The target was a DUF3617 domain-containing protein from Azoarcus.

Target sequence: MFRLSSLTCAALAALLATPVMADIPQDMPRRKPGLWEMKTTLVEMGGLTQMLQMCVGANTDDLLYQRGSKQGGCEQQSWRRDGDRSSFSAVCRIEGSTANIRGSFVGDFTTRYSGELYSTYNPPLQGMASMTMRQDSRWLGDCQPGQKPGDIVRQGVGGIDVEAMMKNMQRR

Starting 65-residue minibinder: MKVELTKEDIKEFIKFFEKKDSIVFTNEGVILFIDVEKKEIEVKGKNPKEFLNKFKFALKQLLAV

Computed backbone of the complex, before any changes:
Amino acid sequence: MFRLSSLTCAALAALLATPVMADIPQDMPRRKPGLWEMKTTLVEMGGLTQMLQMCVGANTDDLLYQRGSKQGGCEQQSWRRDGDRSSFSAVCRIEGSTANIRGSFVGDFTTRYSGELYSTYNPPLQGMASMTMRQDSRWLGDCQPGQKPGDIVRQGVGGIDVEAMMKNMQRR
Amino acid sequence: MKVELTKEDIKEFIKFFEKKDSIVFTNEGVILFIDVEKKEIEVKGKNPKEFLNKFKFALKQLLAV
Repeated sequence: MFRLSSLTCAALAALLATPVMADIPQDMPRRKPGLWEMKTTLVEMGGLTQMLQMCVGANTDDLLYQRGSKQGGCEQQSWRRDGDRSSFSAVCRIEGSTANIRGSFVGDFTTRYSGELYSTYNPPLQGMASMTMRQDSRWLGDCQPGQKPGDIVRQGVGGIDVEAMMKNMQRR
Repeated sequence: MKVELTKEDIKEFIKFFEKKDSIVFTNEGVILFIDVEKKEIEVKGKNPKEFLNKFKFALKQLLAV
């Protein structure tokens, strides 16, 4: 059921004189095509981290934006660029709550970028009123043979040695 | 508190933990022991049920990428 969370559809508003692909922001960054390694860290959960690789094609980021807008319950709000900083905001409906999401990323999106997403949930979800995600990403080169744009390989929790943390706690 | 995991819960945990036989996670004075082969999780510490629910929600958000 991994596929249910990533489907989106394009909006068509032809008769109202808007382009067929209305309102993909010009200032939205697009990653260089190729294989990207992405590390996402949840601050509130003791630094819980996901490592994954994604094959990015020329249209991958536009398709992901449209997916979030149409089937993710997100009113895509804005992207703004100021030098090498790209800022993002959105309002989404998640499990009966309103999520207000803001992000800020620094980088060129051709070799690397890093940043932070901050979400608030009203009402809180599972006792969480907010969530902070840090993301560090780097370009690795061409996609591997057999990969298609959009393909994801999850590499699990990178760099965390939870057993070592338990030993340190017991020594105290 | 020991909790038997559903197959769907195990699928989500495997995505993050690379099929390790057992995993220990600590946060806010709470310790999780995850045994993927036995489909069990043991949570020790303050408010273990509340923390488990929060932990599962957090994993779900990471997987939504």

The site combined a largely hydrophobic surface of strands and loops, including target Leu42, Met45, Leu48, Met128 and Met131, with a stretch running from Arg154 toward the C-terminus. The binder engaged it mainly through its second helix and second strand. All structures and outcomes were computed rather than measured, so every effect on binding is a prediction. Each mutant was made from, and compared with, the reference, meaning the best design up to that point.

## Mutant 1

Together, F55I, F57M and A58S were predicted to weaken binding greatly. In the reference, binder Phe55 and Ala58 lay against target Met45, while Phe57 nestled among Tyr121, Leu125, Gln126, Met128 and Met131. The mutant could not be placed reliably. Removing two aromatic rings and adding a hydroxyl probably spoiled this nonpolar face of the second helix, although the individual effects were not separable.

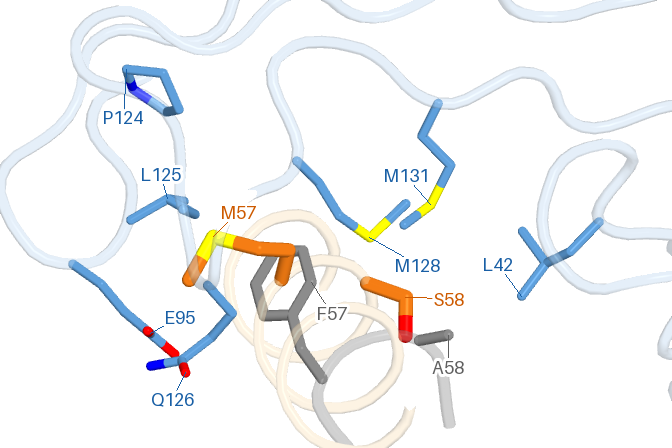
F57M and A58S overlaid on the reference pose near target Leu42, Leu125, Met128 and Met131, with old side chains gray, new ones orange and target residues blue. Throughout, dashed lines are the polar contacts of just the one model drawn; the text goes by what most predictions agree on, which may be fewer bonds.

## Mutant 2

K20N was disfavored by the calculation. Binder Lys20 sat in a loop without persistent target contacts, and the mutant's position was uncertain, so the contacts offered no explanation.

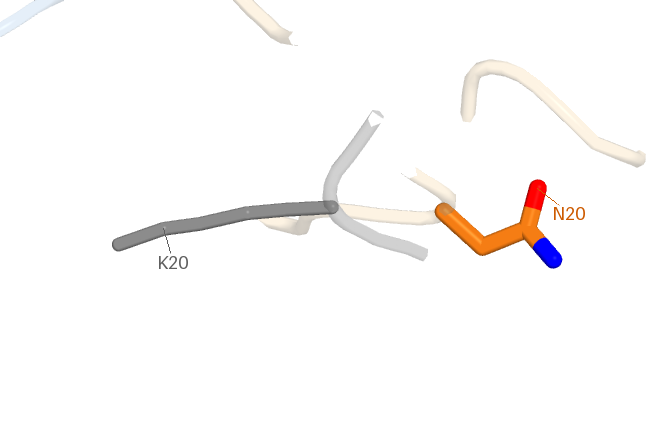
K20N overlaid on the reference pose, with no target residue near enough to draw.

## Mutant 3

With L62I, the modelled interaction got weaker. Binder Leu62, on the second helix, had rested against target Thr40, Leu42, Leu48 and Gln50 and hydrogen-bonded to Gln50 through its backbone. No dependable binding mode emerged for the mutant. Isoleucine is similarly hydrophobic but branches closer to the backbone, which may suit both the helix and this pocket less well.

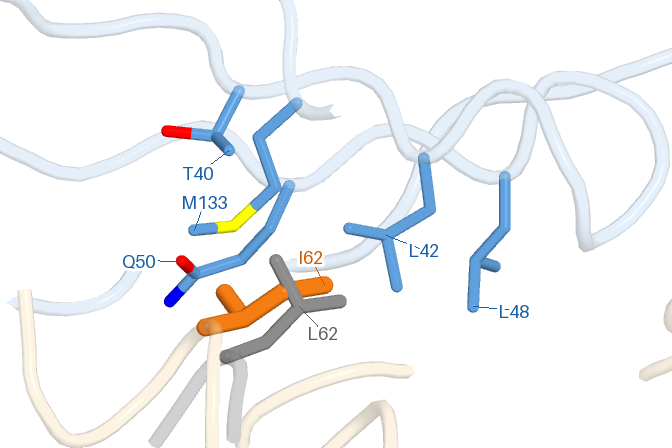
L62I beside target Thr40, Leu42, Leu48 and Gln50.

## Mutant 4

F16V left predicted binding essentially unchanged. Valine preserved the contact that Phe16, on the binder's first helix, had made with target Val157. The pose shifted, and binder Val24 reached target Met165. The ring appeared dispensable, but the starting design remained the reference.

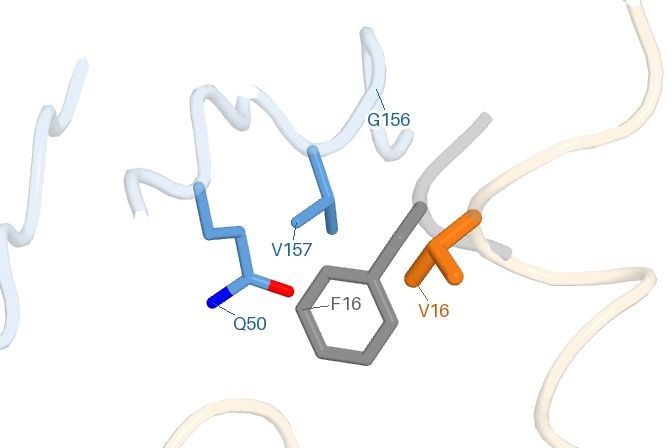
F16V near target Gln50, Gly156 and Val157.

## Mutant 5

The pair I14V and E18A was predicted to strengthen binding. Binder position 14, in the first helix, had no lasting target contact before or after. In the following loop, Ala18 grazed target Arg154, Gln155 and Gly156, which Glu18 had not steadily contacted, while binder Leu62 lost its side-chain contact with Gln50. A small, neutral residue may fit more easily there, but neither replacement was tested alone. Both entered the reference.

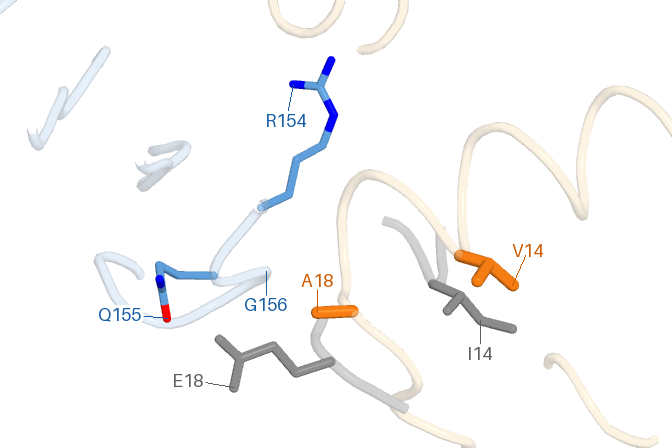
E18A and I14V, with target Arg154, Gln155 and Gly156.

## Mutant 6

The calculation was indifferent to N53K. Asparagine and lysine alike only brushed target Gln126 from the binder's second helix, suggesting a peripheral position with room for a positive charge. The reference was unchanged.

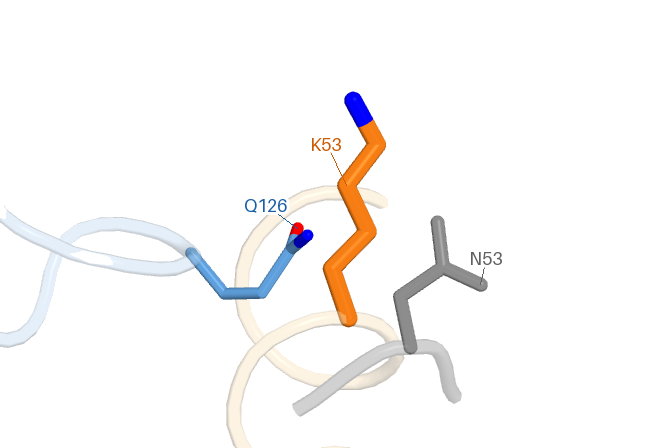
N53K beside target Gln126.

## Mutant 7

Combining N27A, F51Y and F57L made the modelled interaction much weaker. Binder Asn27, on the second strand, had hydrogen-bonded to the backbone of target Glu44 and Gly46 and, like Phe51, contacted Met45. Phe57 had filled the pocket around target Tyr121 and Met128. The mutant's placement was unreliable. Smaller side chains at 27 and 57, or a hydroxyl near Met45, could each have contributed.

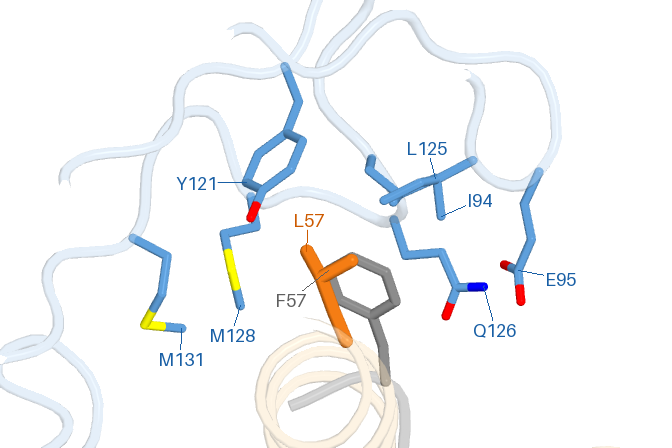
F57L among target Tyr121, Leu125, Gln126, Met128 and Met131.

## Mutant 8

E28W alone was predicted to diminish binding sharply. Binder Glu28, in the loop after the second strand, had only skimmed target Glu44, yet the mutant had no well-defined binding mode. So light a contact did not explain the loss, though a bulky indole may have disturbed the loop.

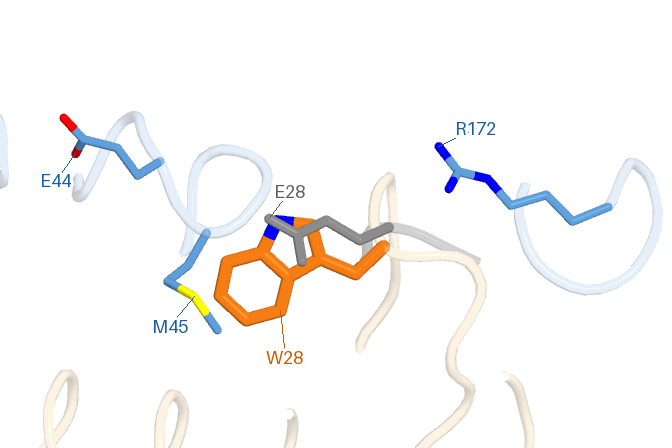
E28W overlaid on the reference pose near target Glu44, Met45 and Arg172.

## Mutant 9

The calculation strongly disfavored A18E, E28K and K60F together. In the reference, all three positions made marginal contacts: binder Ala18 with target Arg154 through Gly156, Glu28 with Glu44, and Lys60 with Glu95. The mutant could not be positioned with confidence. It restored a charge at 18, reversed one at 28 and removed one complementary to Glu95, and any of these might have mattered.

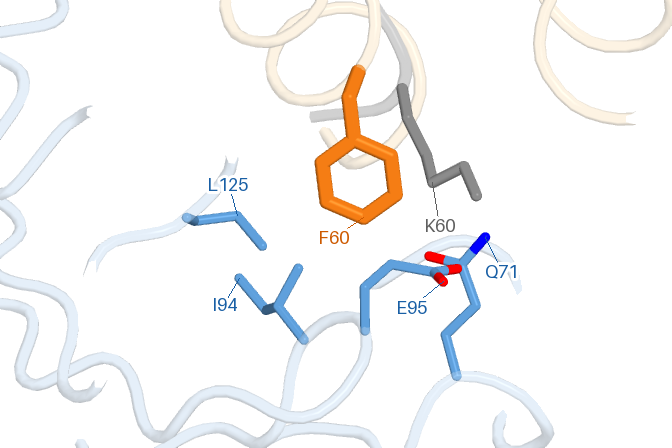
K60F near target Gln71, Ile94, Glu95 and Leu125.

## Mutant 10

F16H with A64L was predicted to weaken binding. Binder Phe16, which lay against target Leu48, Thr49 and Gln50 in this reference, gave way to a histidine that hydrogen-bonded to Gln50 and made backbone and side-chain contacts with Val157. At the end of the second helix, Leu64 met target Gln71, whereas alanine had grazed Arg67.

Binder Gln61 and Leu62 gained contacts with target Met133 and Gln50, respectively, but Leu62 lost its backbone hydrogen bond, and Phe25 and Asn27 withdrew from target Met45. The gains apparently did not offset these losses.

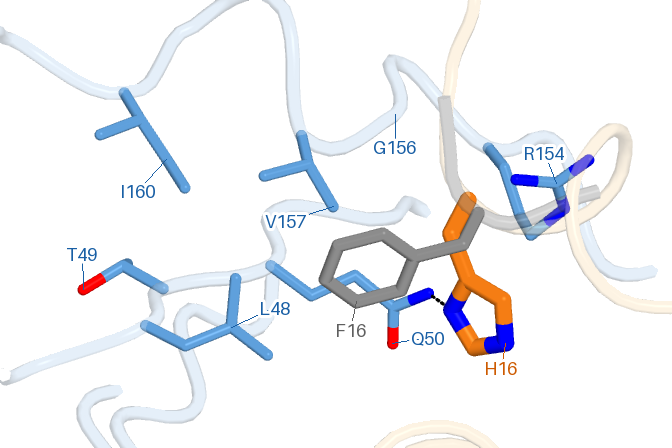
F16H among target Leu48, Thr49, Gln50 and Val157.

## Mutant 11

The modelled interaction got weaker with F17W and E28D. On the binder's first helix, Trp17 kept phenylalanine's contact with target Val157, while the shorter Asp28 no longer reached Glu44 consistently. Binder Leu62 regained contact with target Gln50. The larger ring found no additional partner, but these modest changes did not clearly account for the outcome.

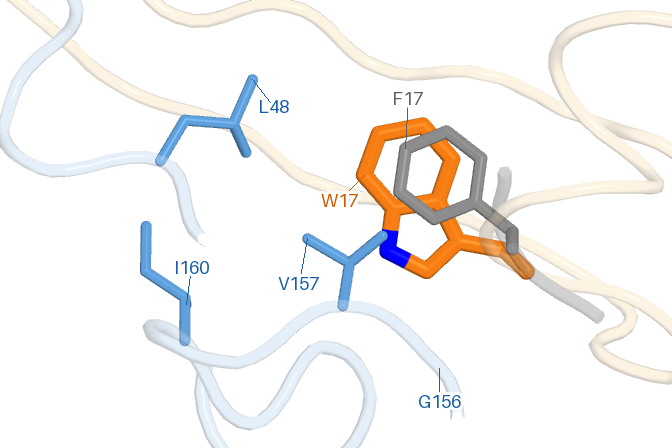
F17W near target Leu48, Gly156, Val157 and Ile160.

## Mutant 12

A large drop in predicted binding followed K54R, F55Q and L62V. Binder Lys54 had lain along target Met45 and Met128, Phe55 against Met45, and Leu62 against Thr40, Leu42, Leu48 and Met133. No reliable complex was obtained. Glutamine made a hydrophobic contact polar, and valine repeated the early branching of L62I with less reach. Both were plausible causes, and arginine's share was unknown.

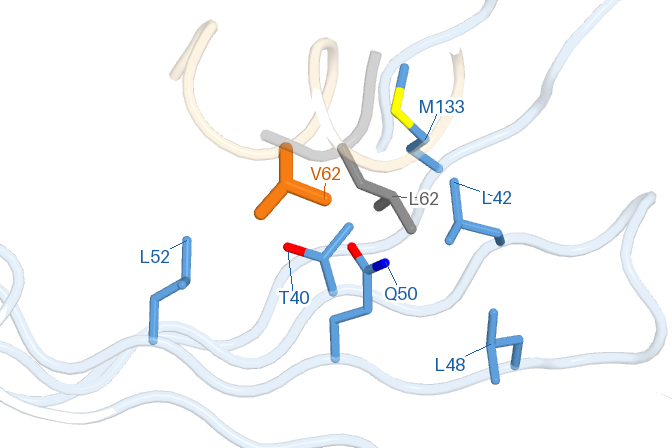
L62V beside target Thr40, Leu42, Leu48, Gln50 and Met133.

## Mutant 13

F17L, V24I and L63V were jointly predicted to diminish binding severely. Binder Phe17 had contacted target Val157, Val24 had met Met166 and Met169, and Leu63 had engaged Arg154 through both side chain and backbone. The mutant's binding mode was unresolved. All three replacements preserved hydrophobicity, suggesting that shape mattered at one or more of these positions.

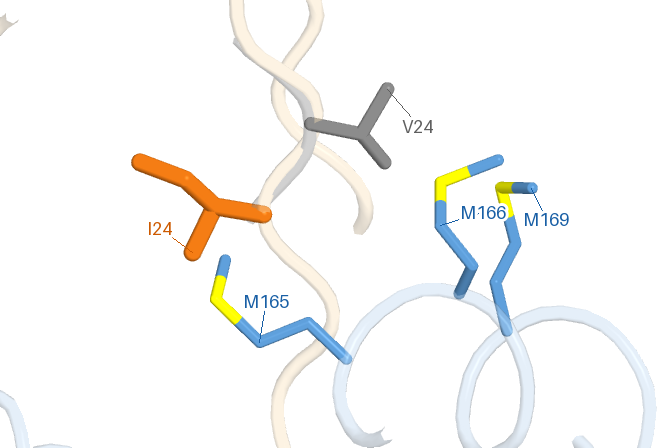
V24I overlaid on the reference pose near target Met165, Met166 and Met169.

## Mutant 14

F17L paired with N53D was disfavored by the calculation. Binder Leu17 only brushed target Gly156 and Val157, while Asp53 kept the faint contact with Gln126. The pose shifted, bringing binder Ile23 against target Val157 and Ile160 and Leu62 against Gln50, while Phe16 left Gln50. Leucine may have covered Val157 less well than phenylalanine, although the new negative charge could also have contributed.

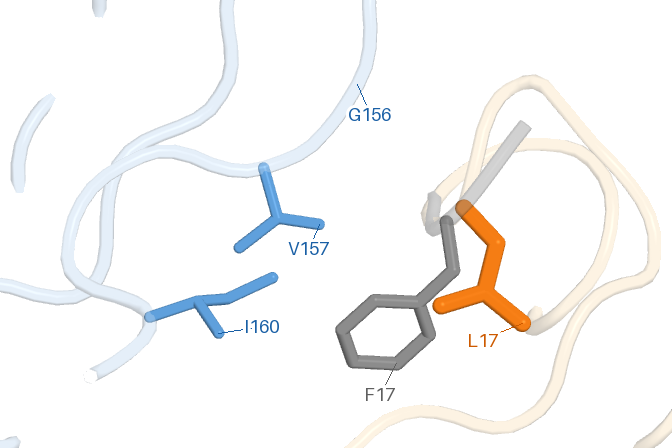
F17L near target Gly156, Val157 and Ile160.

## Mutant 15

Together, K11E, F16V and N53K were predicted to boost binding. Binder position 11, on the first helix, stayed clear of the target, and Lys53 still skimmed Gln126. Val16 gave up the ring's close contacts with target Leu48, Thr49 and Gln50 for light ones with Gln50, Gly156 and Val157. Binder Leu62 regained contact with Gln50 and added a backbone hydrogen bond to Arg154, while Phe51 left target Met45.

F16V and N53K had each been neutral in earlier references, so the gain could have reflected K11E or the combination. All three were carried forward.

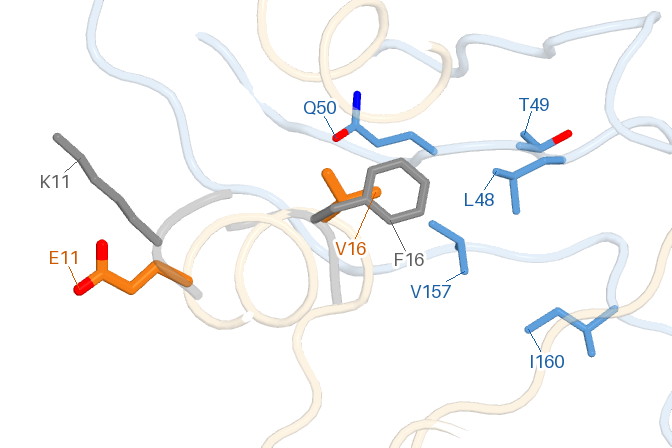
F16V and K11E, with target Leu48, Thr49, Gln50, Val157 and Ile160.

## Mutant 16

N27I made the modelled interaction much stronger. Isoleucine forfeited asparagine's hydrogen bonds to the backbone of target Glu44 and Gly46, but kept contact with Met45 and also reached Ile160. Along the same binder strand, Ile23 and Phe25 met target Val162, and Thr26 formed a backbone hydrogen bond with Asp161. Phe25 left target Met45 and Leu48, and Leu62 lost its bond to Arg154.

Isoleucine favors strands and is large enough to bridge two hydrophobic side chains, unlike the alanine in mutant 7. It probably helped the strand pair with the target. This mutant became the reference.

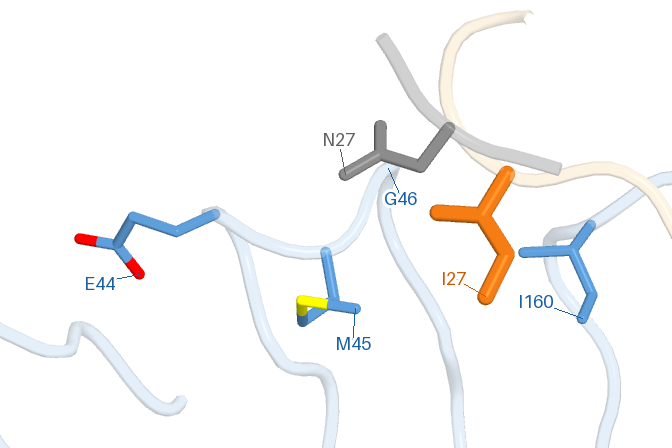
N27I with target Glu44, Met45, Gly46 and Ile160.

## Interface requirements

Mutant 16 was the best design overall, carrying K11E, I14V, F16V, E18A, N27I and N53K. It was predicted to bind much more strongly than the starting design, with a confidently modelled interface.

Final sequence: MKVELTKEDIEEFVKVFAKKDSIVFTIEGVILFIDVEKKEIEVKGKNPKEFLKKFKFALKQLLAV

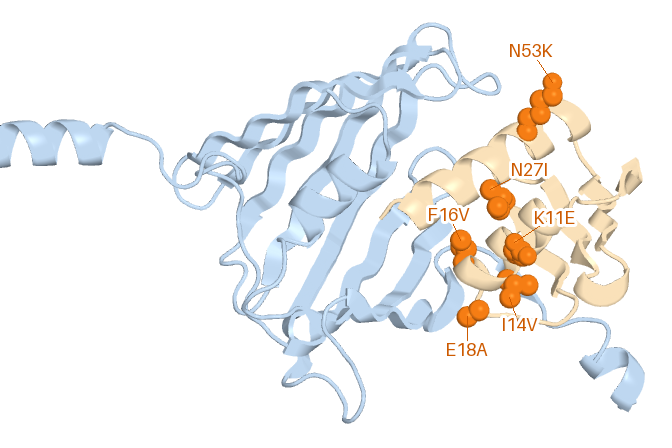
The final complex, with the target pale blue, the binder pale orange and side chains differing from the start as orange spheres.

The predictions favored a hydrophobic second helix on the binder: Phe51, Phe55 and Ala58 around target Met45, aromatic Phe57 against Tyr121, Leu125, Met128 and Met131, and leucine at 62 against Thr40, Leu42 and Leu48. They also favored a branched, nonpolar side chain at 27, bridging target Met45 and Ile160. In that design, binder Ile23 and Phe25 covered target Val162, while Val24 and Thr26 paired with the backbone of Glu163 and Asp161. Binder Phe17 lay on target Val157, and Asp21 formed a salt bridge with Lys167. Position 16 tolerated valine, and 53 tolerated lysine.

The single replacements disfavored by the calculation were isoleucine at 62, tryptophan at 28 and asparagine at 20. Combined replacements also argued, less directly, against exchanging Phe17, Phe55, Phe57 or Glu28, or making the face against target Met45 more polar.